Biochemist: Which surface does this nanobody cover on its target, a leucine-rich repeat domain-containing protein from a Pirellulaceae bacterium?

The target is: MAVMVLLGVGFGWFGWKLREAERQRRAVEAIRKAGGLVMYDYEFDESGTPIWERKRRAGPRKLLGEGFFADVVVVSLDERTEDCDVVLEHVKGLTNLESLHLCGTQITDRGLDNLKGLTNLEFLDLVGTQVTSEGIEELRKAVPNCEIRH

The starting nanobody is: QVKLEESGGGLVQAGGSLRLSCAASERDLRIYGTAWFRQAPGAEREFVAVIIDPLDKTYYADSVKGRFTISRDNAKVTVYLQMNNLKREDTAVYFCAVKAQPPDPSSDGDTVYWGQGTQVTVSS

Here is the predicted structure of the unmutated complex.
Amino acid sequence: MAVMVLLGVGFGWFGWKLREAERQRRAVEAIRKAGGLVMYDYEFDESGTPIWERKRRAGPRKLLGEGFFADVVVVSLDERTEDCDVVLEHVKGLTNLESLHLCGTQITDRGLDNLKGLTNLEFLDLVGTQVTSEGIEELRKAVPNCEIRH
Amino acid sequence: QVKLEESGGGLVQAGGSLRLSCAASERDLRIYGTAWFRQAPGAEREFVAVIIDPLDKTYYADSVKGRFTISRDNAKVTVYLQMNNLKREDTAVYFCAVKAQPPDPSSDGDTVYWGQGTQVTVSS
């Protein structure tokens, strides 16, 4: 086991990227264990249309992890997700997230606090949740470019 | 082993309609999306339509836009392709494909399952 994968010691940007990828990997694992789904940027073409088939990657993916080569841009949870506010603590670190679908979840205004740093967020679906109009208005101040459906 | 059950194909006159169905045998499968492809004799398989579950969005090939509609039964894992105003060039074997998260959540990939295909023949 090469423990000397010293996460970019001496390579500041490479080490930072490895740490970011690991954070994303842990978040994806937590989201999937809670029954959520994620989509990565490589699942879309340049026009934003989903690409159906994708060849399996080998070699570098095993060494560097999926998150080194791609960013999570979509997360979807549904009414089966338990502890939704806790799961959103993991979503907080997905800084390239563009779309978040929480329709029918039991998320509350507390969970919305985790979303305030997601400045790339373009769409948020809160239909059927426990959030209040006050919570949504506070969130709009932090992510003014995000379309929020409630 | 996930199996896809396809139905609804057959022979129809030009201008007519058909409705294809696709359902996965596994009810616990975490499906990302369901797509339809078609393959005419001597041609490569081509994309027709897809519905993407996390996005709640549909996409169509240009050749079928306005004529075909993909939809999902909210209560079941059944996806439909409604094909209206059928033309001779729509004649092909139609395949459904399901992209899903594997049962082991620690797996780092999606799996695509393919149906066996159903023949659609449009006569003049």

Structural biologist: It covers a strand surface bearing target Leu37 and Met39, and a loop bearing Pro50 and Trp52. Numbering is sequential along each chain, not by an antibody scheme. Every structure and every gain, loss or neutral effect here is computed rather than measured.

Biochemist: The start is our parent sequence until a trial betters it. What does P105S do in CDR3?

Structural biologist: Predicted affinity is about the same. The proline only grazes target Arg32, and serine finds no steady partner, so proline stays.

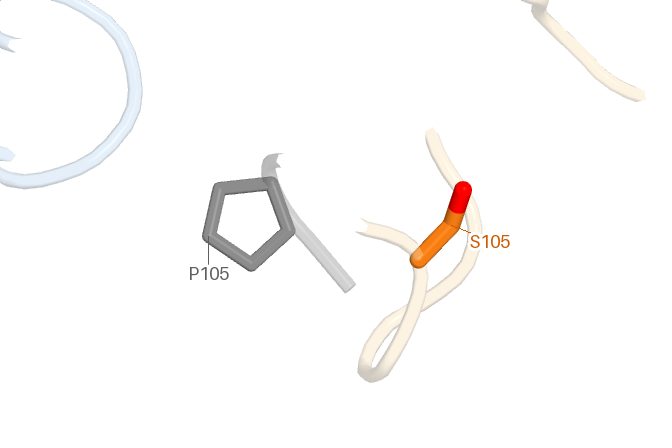
P105S, with the old binder laid onto the new pose: old side chain gray, new one orange, and target residues, blue elsewhere, too distant to draw. These views use one predicted model apiece and draw its polar contacts as dashes; the text goes by what most predictions agree on, which may be fewer bonds.

Biochemist: And L55Q in CDR2?

Structural biologist: It is predicted to impair binding severely. Leucine lies against target Met39, Phe44 and Val74, a hydrophobic patch. The variant cannot be placed reliably, so its contacts offer no explanation. Leucine stays.

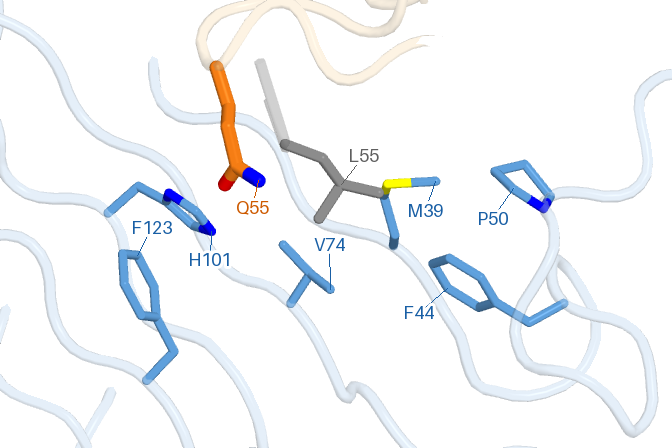
L55Q laid onto the earlier pose, near target Met39, Phe44, Val74 and His101.

Biochemist: What about R30W in CDR1?

Structural biologist: Predicted affinity is lower, so arginine remains. Tryptophan rests on target Gly35 and Leu37 and removes a like charge near Arg80, but loses arginine's hydrogen bond to the Gly35 backbone. The pose shifts, perhaps because the rigid ring fits poorly.

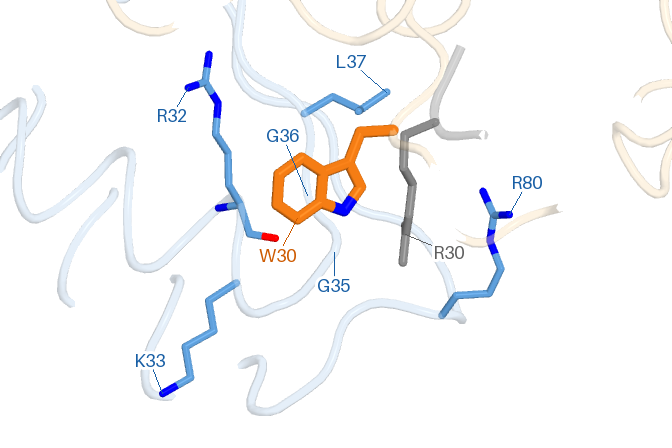
R30W beside target Gly35, Leu37 and Arg80.

Biochemist: How does G109D in CDR3 fare?

Structural biologist: It is predicted to improve binding and enters the parent sequence. Glycine hardly reaches target Arg56, whereas aspartate forms a salt bridge with it. Binder Asp108 and Arg30 also gain salt bridges, to target Arg32 and Asp78 respectively. Better charge pairing is a plausible cause.

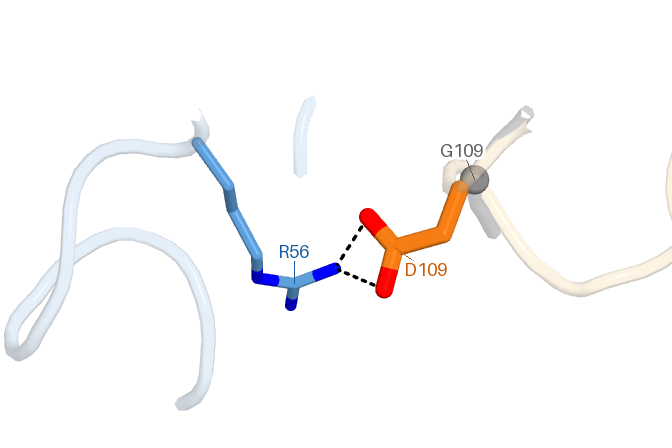
G109D beside target Arg56.

Biochemist: And next door, D108N?

Structural biologist: The predicted effect is neutral, and aspartate stays. Asparagine trades the salt bridge with target Arg32 for a hydrogen bond and loses the bond to Tyr40, but removes a negative charge beside Glu66. These effects may cancel.

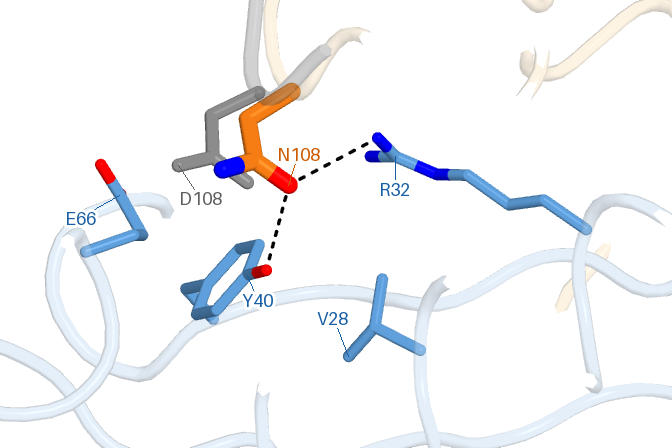
D108N among target Arg32, Tyr40 and Glu66.

Biochemist: What does P102S do in that loop?

Structural biologist: Predicted affinity barely moves. Proline has no stable contact, while serine's backbone hydrogen-bonds to target Arg32. Binder Asp108 loses its salbridge to that arginine, possibly offsetting the gain. Proline is retained.

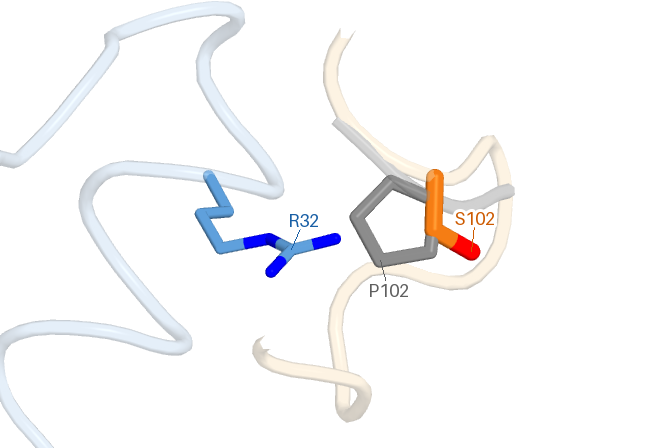
P102S beside target Arg32.

Biochemist: What about Y59N+V112Q?

Structural biologist: Predicted affinity is higher, and both edits join the parent sequence. In CDR2, Asn59 keeps tyrosine's contacts with target Thr49 and Pro50 and adds a hydrogen bond to the Pro50 backbone. In CDR3, the longer Gln112 lies against target Trp52, which valine only brushes. This trial cannot separate their contributions.

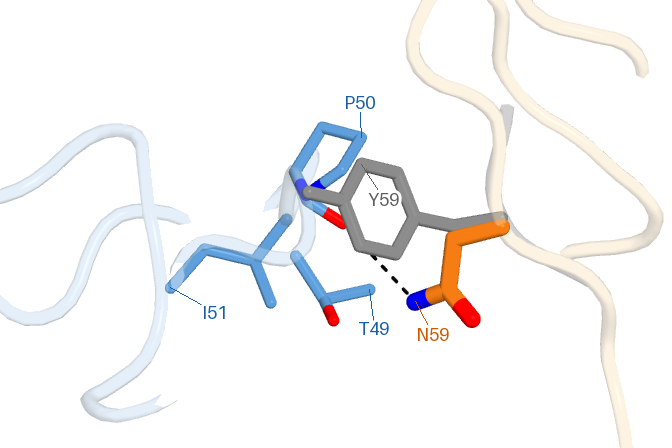
Y59N near target Thr49 and Pro50, with the old binder laid onto the new pose.

Biochemist: Back in CDR2, what does L55V do?

Structural biologist: It leaves predicted binding much as it is. Leucine now touches target Phe44, Val74 and His101. The smaller valine keeps the first two, which seems sufficient, but is not carried forward.

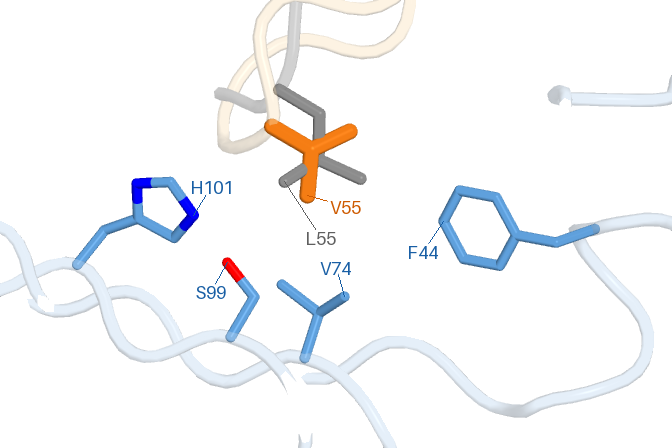
L55V near target Phe44, Val74 and His101.

Biochemist: And R27Y in CDR1?

Structural biologist: No real change is predicted. Arginine only skims target Arg80, and tyrosine makes no lasting contact, suggesting a peripheral position. Arginine stays.

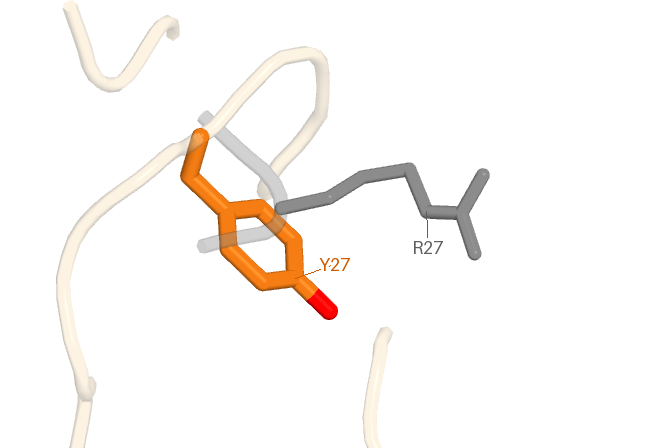
R27Y, with no target residue near enough to draw.

Biochemist: How does P105R fare?

Structural biologist: This edit is predicted to impair binding and is dropped. In the present parent sequence, proline sits against target Arg32 and Lys33, on a helix. Arginine keeps only the Arg32 contact, and its positive charge may be unwelcome beside two basic residues.

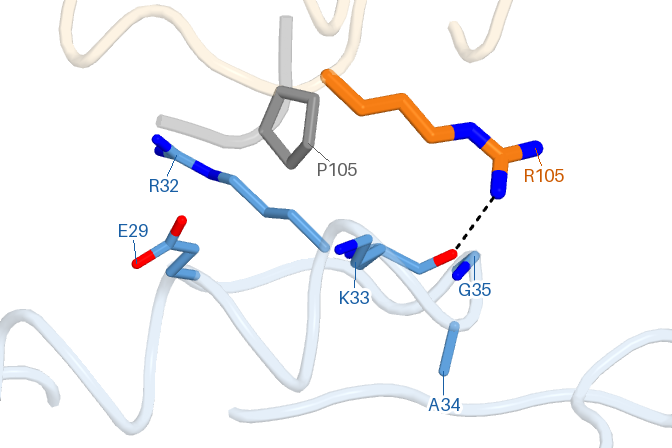
P105R near target Glu29, Arg32 and Lys33.

Biochemist: What about G33S in CDR1?

Structural biologist: Predicted affinity is higher, so serine joins the parent sequence. Both residues scarcely touch target Trp52, so direct contacts do not explain it. Elsewhere, binder Ile52 gains target Phe44 and binder Pro105 gains target Glu29, while binder Arg30 loses its salt bridge. Serine, less flexible than glycine, may act through loop shape.

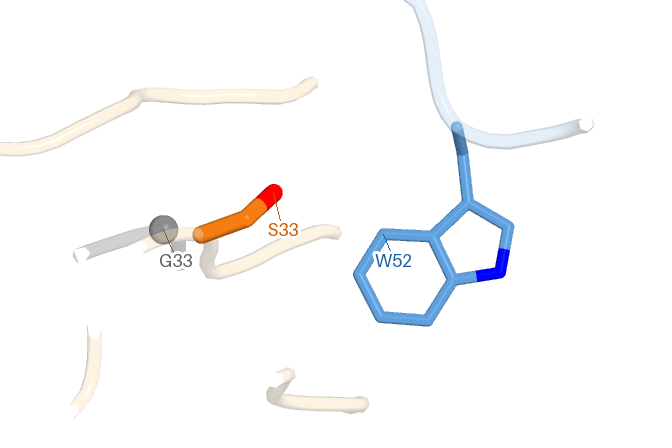
G33S beside target Trp52.

Biochemist: And P105Y?

Structural biologist: Predicted affinity is lower, and proline stays. Both residues touch target Glu29, Arg32 and Lys33, so the cause is unclear, though binder Ser106 loses its Glu29 contact. With serine tolerated earlier and arginine not, bulk may be the problem.

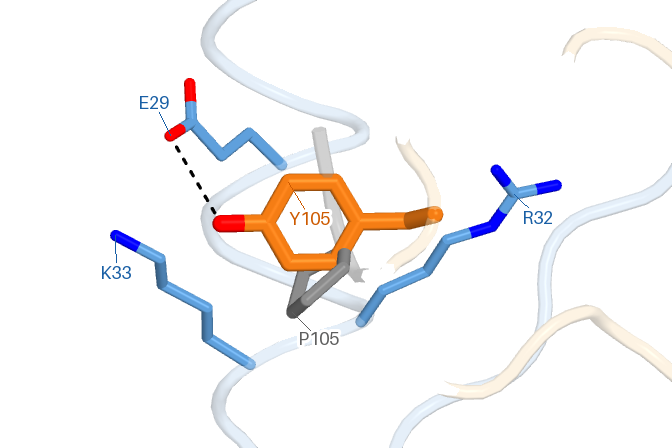
P105Y against target Glu29, Arg32 and Lys33.

Biochemist: What does N59W do?

Structural biologist: Predicted binding holds level, and asparagine remains. Tryptophan still covers target Thr49 and Pro50 but lacks the backbone hydrogen bond. That bond may be dispensable, or new contacts from binder Ser33 and Val50 to target Trp52 may compensate.

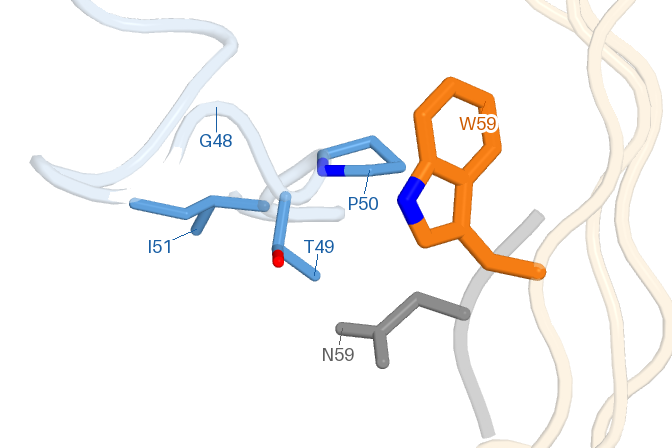
N59W beside target Thr49 and Pro50.

Biochemist: How about V98I in CDR3?

Structural biologist: It is predicted to be neutral. Either side chain barely reaches target Trp52, so the extra carbon apparently adds little. Valine stays.

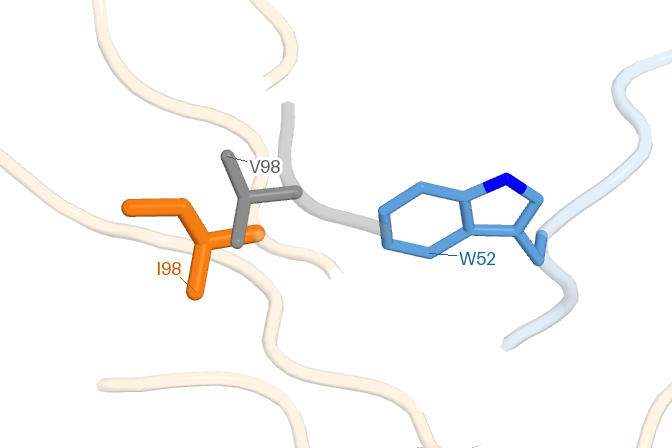
V98I near target Trp52.

Biochemist: And I52F in CDR2?

Structural biologist: Predicted affinity is essentially unchanged. Phenylalanine keeps isoleucine's contacts with target Met39, Phe44 and Pro50 and adds Glu43. Either hydrophobic side chain seems to serve this mostly nonpolar patch, and isoleucine is kept.

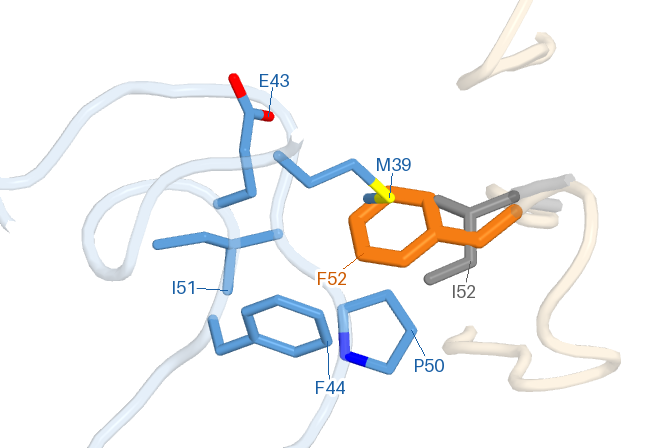
I52F among target Met39, Glu43, Phe44 and Pro50.

Biochemist: What does L55E do?

Structural biologist: It makes little predicted difference, so leucine stays. Glutamate gives up leucine's contact with target Phe44 but still touches His101 and hydrogen-bonds to it, perhaps an even trade. Polarity alone therefore cannot explain glutamine's large loss in the starting sequence.

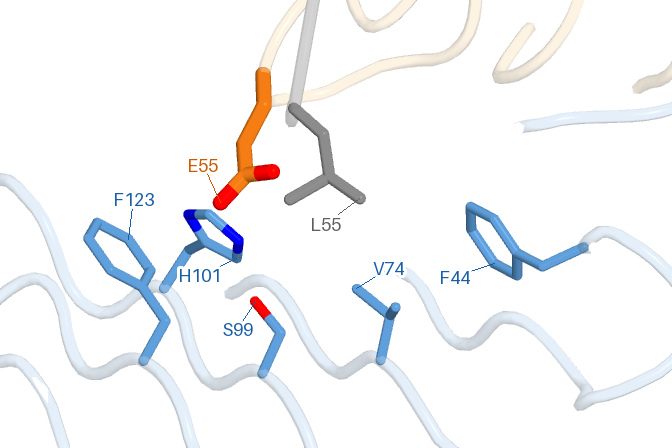
L55E near target Phe44, Val74 and His101.

Biochemist: Which design comes out best overall?

Structural biologist: The one carrying G33S+Y59N+G109D+V112Q, with a confidently modelled interface and far higher predicted affinity than the start.

Its sequence is: QVKLEESGGGLVQAGGSLRLSCAASERDLRIYSTAWFRQAPGAEREFVAVIIDPLDKTNYADSVKGRFTISRDNAKVTVYLQMNNLKREDTAVYFCAVKAQPPDPSSDDDTQYWGQGTQVTVSS

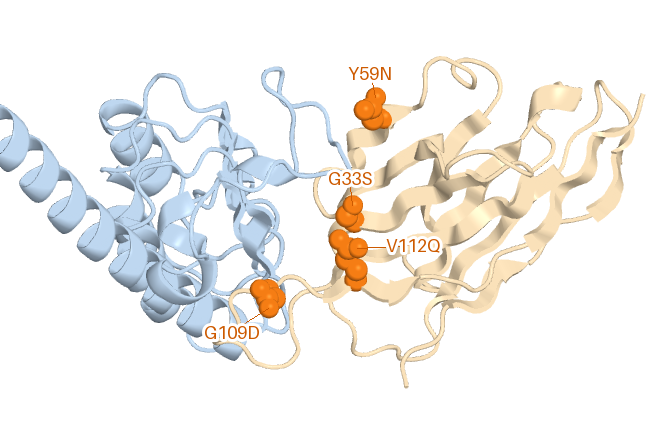
The final complex, with the target pale blue, the binder pale orange and side chains that differ from the start as orange spheres.

Biochemist: So what does this target want from a binder?

Structural biologist: The predictions favor enclosing target Trp52, here with binder Ala35, Phe37, Ala97, Lys99 and Gln112. They also favor covering target Leu37, Met39 and Phe44 with binder Tyr32 and a hydrophobic residue at position 52. Around that core, binder Tyr32 and Lys99 pair with target Glu43, and CDR3 hydrogen-bonds to target Arg32.

In the binder, they favor aspartate at 109, within reach of target Arg56, serine over glycine at 33, and Asn59 with Gln112 as a pair, although 59 also accepts tryptophan. Position 55 accepts leucine, valine or glutamate. They argue against glutamine there, tryptophan at 30, and large side chains at 105, where compact proline meets the target's helix.